The target is a bacterial YdhG-like domain-containing protein.

Target sequence: MLEYLEKLPEKERIALDKLRSQVQSLVPMAEEGLSRGVPFYYYLGKRVVGFRSSKKHLSFFIMDGRVLKDFSDKLETFDHSSTVLRFTADKPLPEALIAQLVRARISEIDHQLTKKT

Starting nanobody, numbered sequentially along the chain: EVQLVESGGGLVQPGGSLRLSCAASGFTFSNYVMSWVRQAPGKGLEWVAVIFAVLGNTDYVDSVKGRFTISRDNAKKSLYLQMNSLRAEDTAVYYCARVKYKGGYNNGRTFDVRGQGTLVTVSS

Backbone model:
């Protein structure tokens, strides 16, 4: 994670480091890892969120579950799909939106794991 | 050294209540999914309740739903089980357990630490 961020231009590094800090605050026990070269956070062995810097934008991934699909009405003004929310360093995602999305994904994981007791 | 110490068991009449406590030490309590399990005389371990670490979501075995409430206090590193409307079939040794999910692609759940237990006897 830190090695990935150190290679980025300053604006993108600051923006993703802020996003990293928000995720760490919301999920203190999350493990950092890579999924096919992309940084991801894992909670109880399940992917939570990931992020990436590309040439023209930043990406916030929720690759598993239904969170971005279920939030489609709240995401109308954002560049999004069922698995990614795209933004730029100059127009960061709102902190409250990130919190809602992360908590919704954590709740999906909790529910999935209760069924396997 | 990781330790879990249960307390609050005892003899109670049917319909009565007890509150079990579990004191945790030696690990970051707030990071772990926690559970209560029980063992009735002559029987195997039965999962009773679970509480998740981040959102505090809970789940219960069907036989105790509506009667038992699991809770935690991360500041006190403590886990609780409020048991109401107790029945004779609730008689068991109750254990506090730390849950560890296997990493990666495995959805398995394990109890990697548990305490010595506290006896609950429900009898007239």
């Amino acid at each position: 994670m830190l090695e990935y961020l150190e290679k980025l231009p300053e604006k993108e590094r600051i923006a993703l480091d802020k996003l990293r800090s928000q995720v760490q605050s919301l999920v203190p026990m999350a493990e950092e890892g890579l999924s096919r070269g992309v940084p991801f956070y894992y909670y109880l062995g399940k992917r939570v969120v990931g992020f990436r810097s590309s040439k023209k934008h930043l990406s916030f991934f929720i690759m598993d579950g239904r969170v971005l699909k279920d939030f489609s009405d709240k995401l109308e003004t954002f560049d999004h799909s069922s698995t990614v929310l795209r933004f730029t360093a100059d127009k960061p995602l709102p902190e409250a939106l990130i919190a809602q999305l992360v908590r919704a994904r954590i709740s999906e994981i909790d529910h999935q794991l209760t069924k396997k007791t | 050294e990781v330790q879990l110490v249960e307390s609050g068991g005892g003899l109670v009449q049917p319909g009565g209540s007890l509150r079990l406590s579990c004191a945790a030490s030696g690990f970051t309590f707030s990071n772990y999914v926690m559970s209560w399990v029980r063992q009735a005389p002559g029987k195997g371990l039965e999962w009773v309740a679970v509480i998740f670490a981040v959102l505090g979501n809970t789940d219960y075995v069907d036989s105790v739903k509506g009667r038992f409430t699991i809770s935690r206090d991360n500041a006190k590193k403590s886990l609780y089980l409020q048991m109401n409307s107790l029945r004779a079939e609730d008689t068991a040794v109750y254990y506090c357990a730390r849950v560890k999910y296997k990493g990666g692609y495995n959805n398995g759940r394990t109890f990697d630490v548990r305490g010595q237990g506290t006896l609950v006897t429900v009898s007239s």

Every structure here, and every gain, loss or tie in binding, is a computational estimate rather than a measurement.

Here's the deal with the Tyr101Lys design: it is predicted to bind worse than the start. Tyr101, in the binder's CDR3, rests against target Leu44 and Leu113, and with lysine there is no reliable bound pose. A flexible, charged side chain is probably a poor substitute for a ring against these leucines.

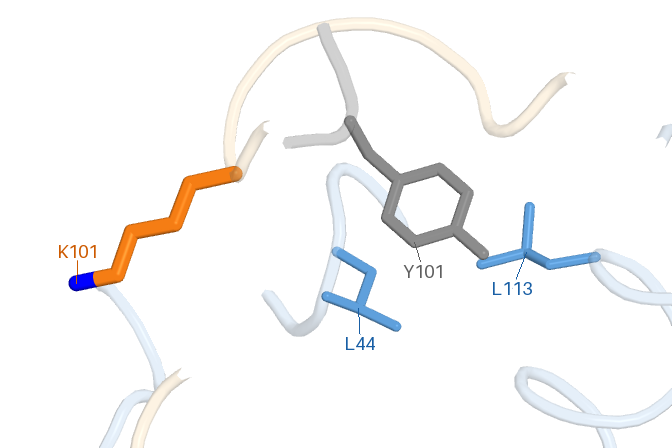
Tyr101Lys laid onto the earlier pose, with the old side chain gray, the new one orange, and target Leu44 and Leu113 blue. Here and below, any dashes link polar atoms that lie close in one sampled model; the description keeps to bonds found in a majority of the models.

Leu55Thr is expected to impair binding severely. In CDR2, Leu55 lies along a target helix at Arg103, Ile106 and Ser107, whereas the threonine design cannot be placed with confidence. Shorter and more polar, threonine likely fails to cover that surface.

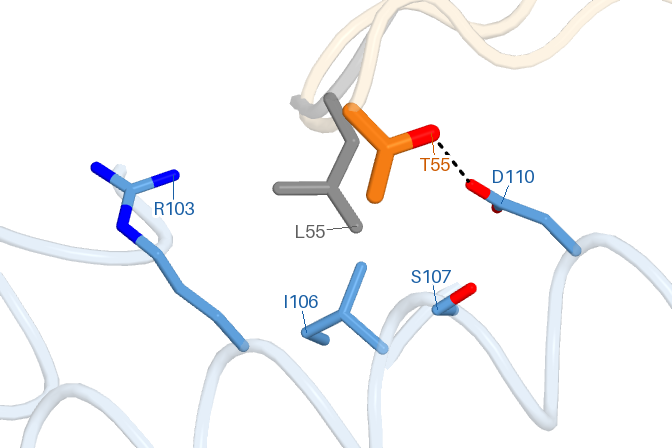
Leu55Thr beside target Arg103, Ile106, Ser107 and Asp110.

With Phe52Tyr, the binder is predicted to fall far below the start. Phe52 of CDR2 nestles among target Leu44, Asp110, Leu113 and Thr114. Tyrosine adds only a hydroxyl, yet the pose becomes uncertain, suggesting that the site lacks room or a hydrogen-bond partner for it.

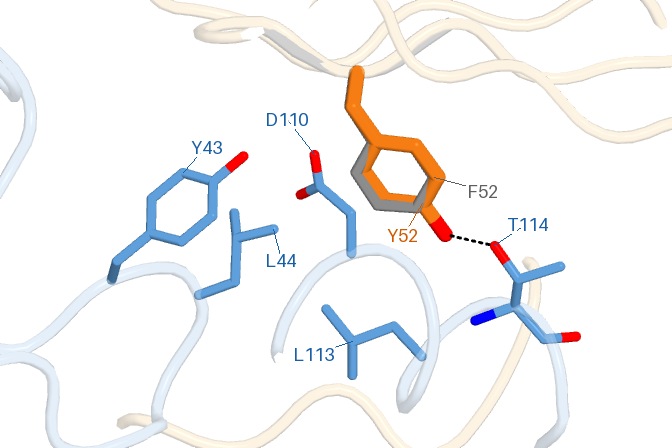
Phe52Tyr among target Tyr43, Leu44, Asp110, Leu113 and Thr114.

For Leu55His, the story is much weaker predicted binding. Leucine's fit against target Arg103, Ile106 and Ser107 gives way to an unresolved complex. Histidine has bulk, but its flat, polar ring apparently cannot replace a branched hydrocarbon.

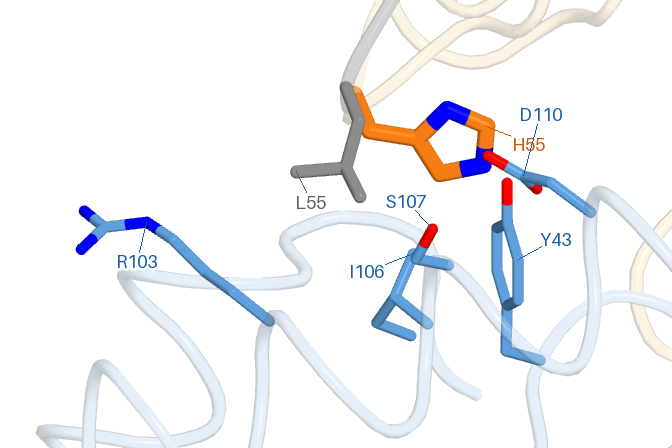
Leu55His laid onto the earlier pose, near target Arg103, Ile106 and Ser107.

Gly103Arg is predicted to improve binding over the start. This CDR3 glycine has no lasting contact, and the arginine only grazes target Gly45, so the contacts do little to explain the gain. The swap is carried forward.

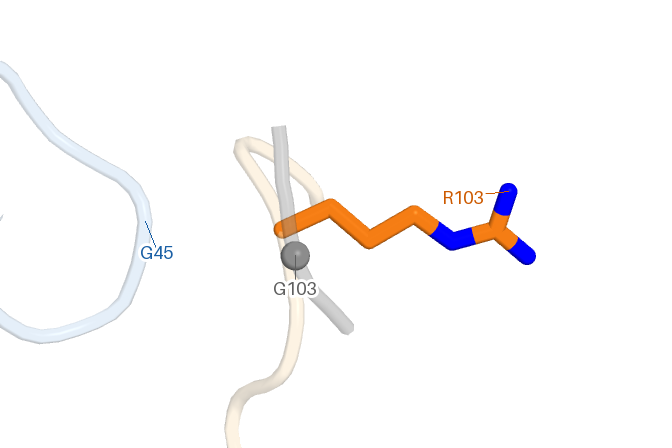
Gly103Arg beside target Gly45.

With Arg103Lys, the modelled binder performs like the best design so far. Lysine sits more firmly against target Gly45, while binder Leu55 loses touch with the target's own Arg103. Either long, positive side chain seems acceptable, and the binder keeps arginine.

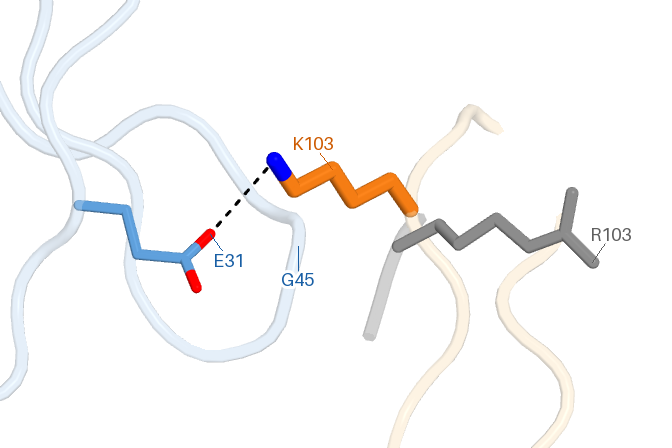
Arg103Lys near target Glu31 and Gly45.

Here's how Asp59Asn comes out: predicted binding is about the same. Both side chains at this CDR2 position lean on target Thr114, so the negative charge appears unnecessary. Asp59 stays.

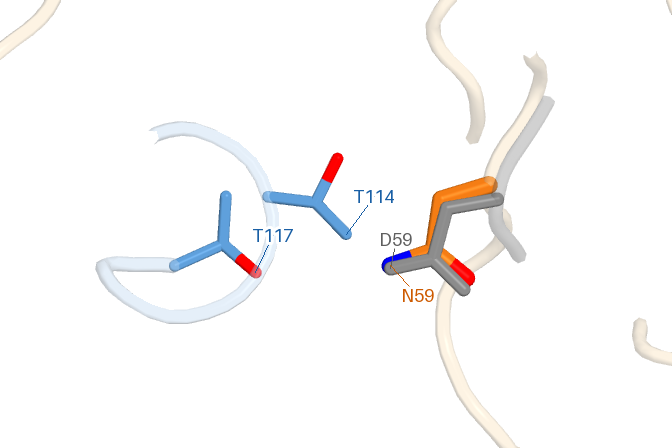
Asp59Asn near target Thr114 and Thr117.

Val33Ala is expected to weaken binding sharply. Val33 in CDR1 meets target Leu44, and trimming it to alanine leaves no dependable pose. Binder Phe52 and Tyr101 touch the same leucine, so valine may complete a hydrophobic enclosure that alanine leaves open.

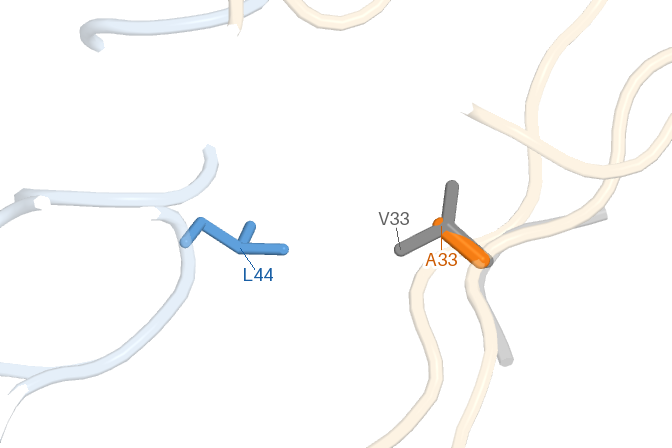
Val33Ala beside target Leu44.

With Gly108Asp, the binder is predicted to outperform the best design so far. Neither residue at this CDR3 position holds a contact with the target. Elsewhere, binder Gly104 gains a backbone-to-backbone hydrogen bond with target Gly45, and binder Arg109 bonds to the backbone of target Leu113. Replacing a flexible glycine may steady the loop, and Asp108 is kept.

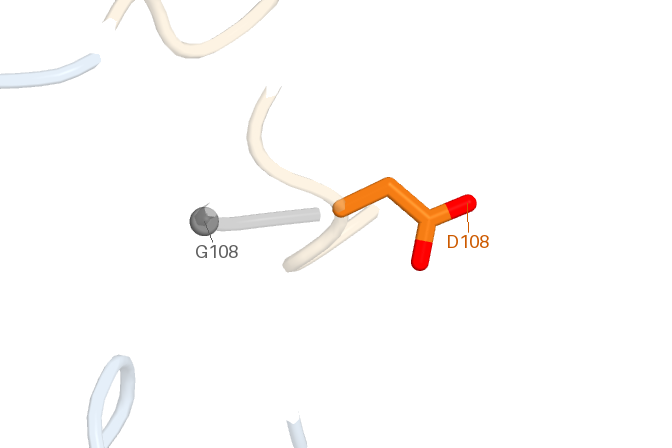
Gly108Asp, with the old binder laid onto the new pose and no target residue close enough to draw.

The verdict on Asn31Tyr is better predicted binding. Asn31 in CDR1 touches target Met29, while tyrosine also reaches Pro28. An aromatic ring suits the nonpolar surfaces of proline and methionine, which plausibly explains the gain. Tyr31 is carried forward.

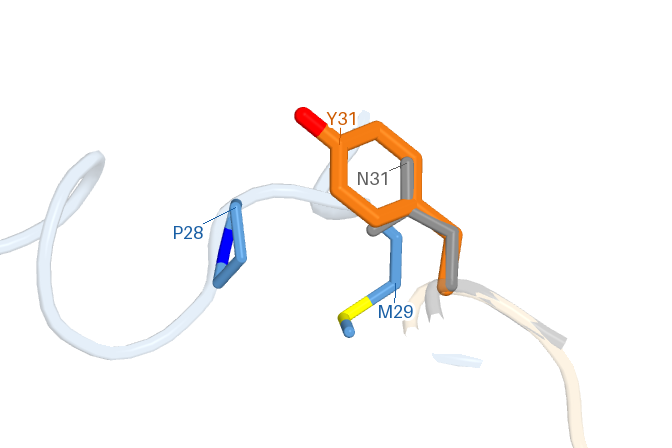
Asn31Tyr beside target Pro28 and Met29.

Ala53Pro is computed to strengthen binding. Alanine in CDR2 merely brushes target Met29 and Tyr43; proline settles against both, with a backbone hydrogen bond to Tyr43. Binder Val54 gives up its contact with that tyrosine, and binder Asn107 picks up target Gln112. Proline may both fill space and restrain the loop, and it joins the best design so far.

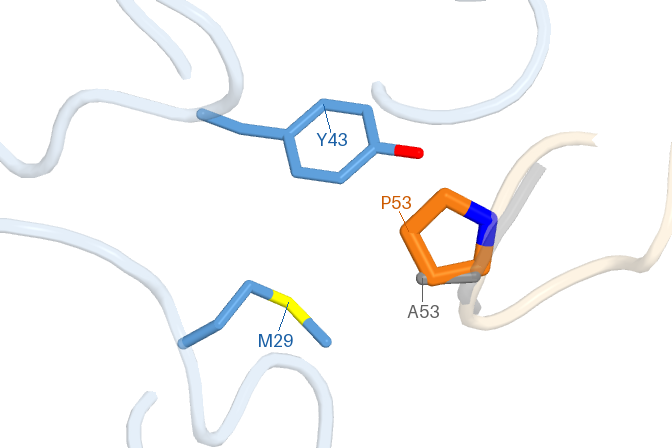
Ala53Pro beside target Met29 and Tyr43.

With Asn107Asp, predicted performance matches the best design so far. Asn107 in CDR3 hydrogen-bonds to the backbone of target Gln112 and contacts Gln112, Leu113 and Thr117. Aspartate forms a salt bridge with target Lys46, bonds to Gln112, and touches Leu113 and Lys116. However, binder Arg103 loses the salt bridge it by now makes with target Glu31, and binder Tyr105 loses its backbone hydrogen bond to Lys46. The changes seem to cancel, and Asn107 stays.

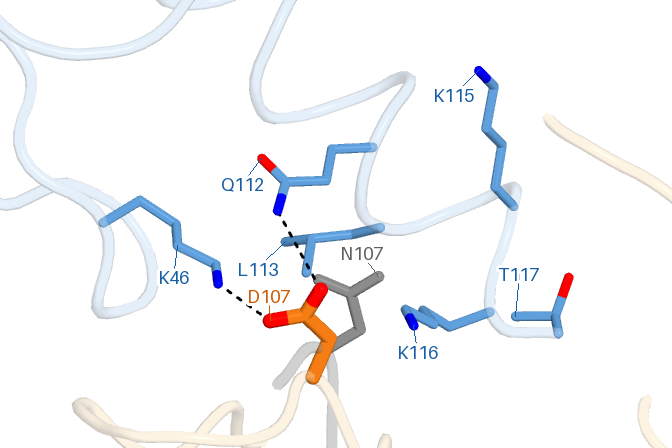
Asn107Asp among target Lys46, Gln112, Leu113, Lys116 and Thr117.

Here's the deal with Leu55Tyr: it is predicted to bind far worse. Tyrosine keeps leucine's contacts with target Arg103 and Ile106 but drops Ser107. Binder Pro53 also loses its backbone hydrogen bond to target Tyr43, although binder Val54 regains contact there. The larger ring probably nudges CDR2 out of position, so leucine remains.

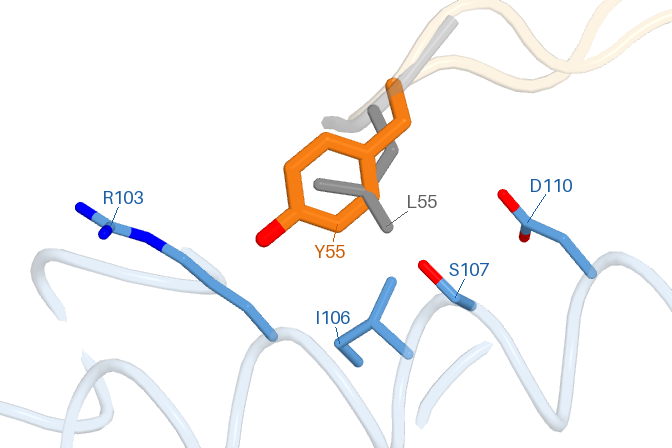
Leu55Tyr beside target Arg103, Ile106, Ser107 and Asp110.

Arg103Tyr is expected to make little difference to binding. Tyrosine retains the contact with target Gly45 but lacks arginine's salt bridge to Glu31 and its contact with Tyr42. The backbone hydrogen bonds of binder Gly104 and Tyr105 go too, as does Asn107's packing against target Gln112, while binder Trp47 reaches target Thr117. The contacts do not readily explain a tie, and arginine is retained.

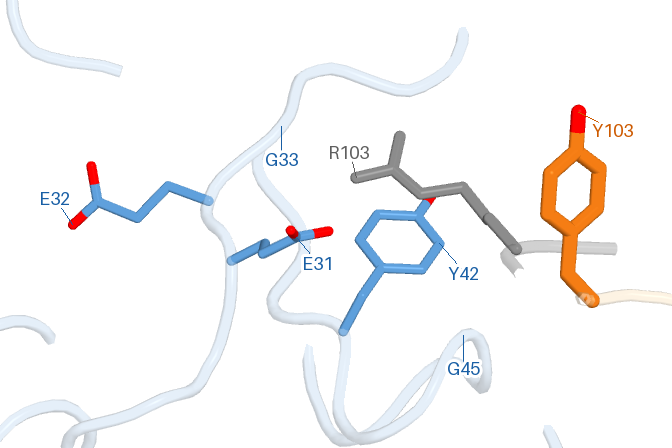
Arg103Tyr near target Glu31, Tyr42 and Gly45.

With Asn107Gly, the modelled binder is level with the best design so far. Asparagine's hold on target Gln112 is replaced by glancing contacts with Lys46, Leu113 and Lys116, and binder Arg103 loses its salt bridge. In possible compensation, binder Trp47 meets target Thr117 and binder Asn106 makes a backbone hydrogen bond to target Lys116. The swap is not kept.

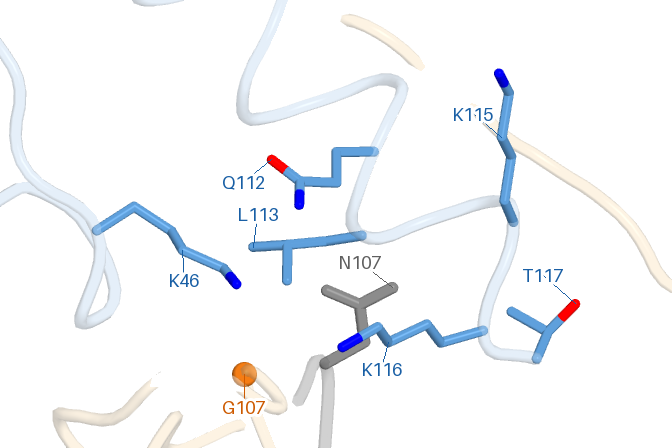
Asn107Gly among target Lys46, Gln112, Leu113, Lys116 and Thr117.

For Pro53Leu, the upshot is weaker predicted binding. Leucine preserves the contacts with target Met29 and Tyr43, including the backbone hydrogen bond, while binder Asn107 trades its bond to the backbone of target Gln112 for another to that residue. These similar contacts leave the drop unexplained, though losing proline's rigidity may matter. Pro53 stays.

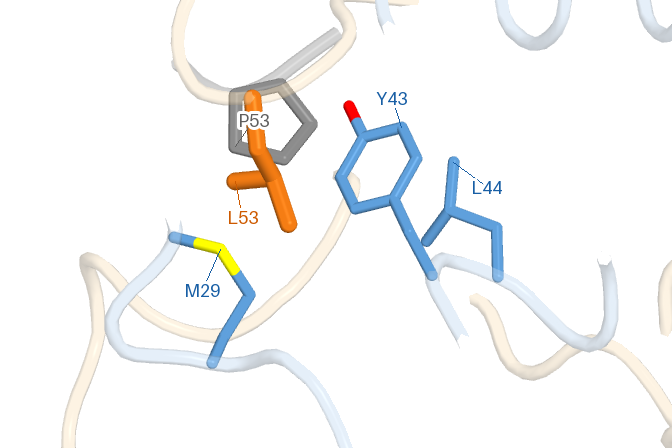
Pro53Leu beside target Met29, Tyr43 and Leu44.

Asn57Glu is predicted to leave binding about unchanged. Asn57 in CDR2 touches and hydrogen-bonds to target Asp110. Glutamate bonds instead to target Ser107 and His111 and lies against Asp110 and His111. Repulsion between the neighboring negative charges may offset the new bonds, and Asn57 remains.

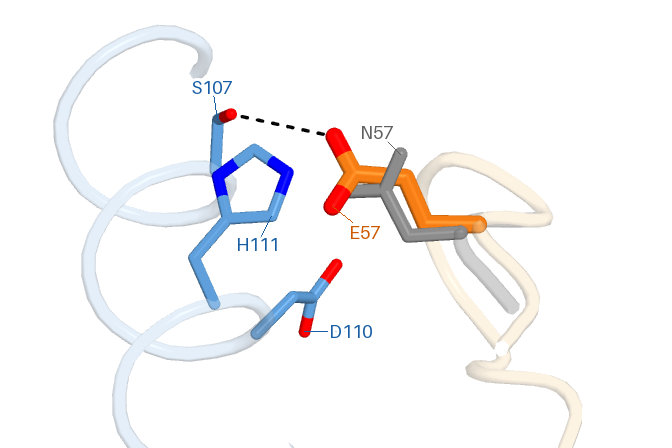
Asn57Glu near target Ser107, Asp110 and His111.

The best design overall is Asn31Tyr/Ala53Pro/Gly103Arg/Gly108Asp. It has a confidently modelled interface and is predicted to bind far better than the start.

Final sequence: EVQLVESGGGLVQPGGSLRLSCAASGFTFSYYVMSWVRQAPGKGLEWVAVIFPVLGNTDYVDSVKGRFTISRDNAKKSLYLQMNSLRAEDTAVYYCARVKYKRGYNNDRTFDVRGQGTLVTVSS

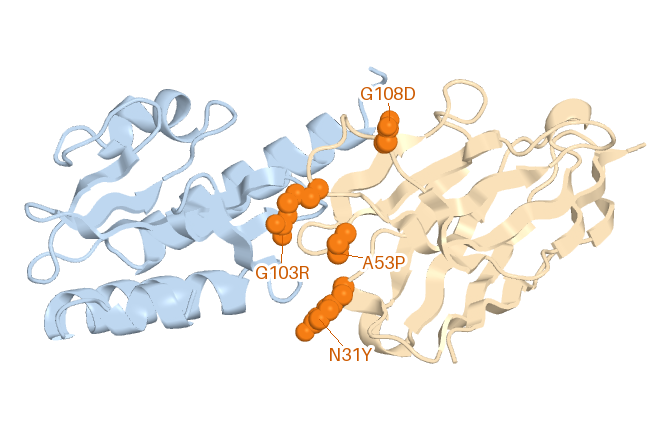
The whole final complex, with the target pale blue, the binder pale orange, and the side chains that differ from the start as orange spheres.

For this target, the predictions favor a closely fitted hydrophobic core: binder Val33, Phe52 and Tyr101 around target Leu44, and binder Leu55 against the helix bearing target Ile106. That means a branched aliphatic side chain at 33 and 55, an unsubstituted ring at 52, and an aromatic at 101. Beside the core, they favor tyrosine at 31 against target Pro28 and Met29, and proline at 53, over alanine or leucine, against target Met29 and Tyr43.

In CDR3, the predictions prefer a large side chain to glycine at 103, with arginine, lysine and tyrosine faring alike, and aspartate to glycine at 108, perhaps for loop shape. Binder positions 57, 59 and 107 tolerate the swaps tried, so a new hydrogen bond or salt bridge need not raise predicted affinity. The changes to avoid are those that disturb the core: shrinking Val33, adding a hydroxyl to Phe52, putting lysine at 101, or replacing Leu55 with a polar or bulky aromatic side chain.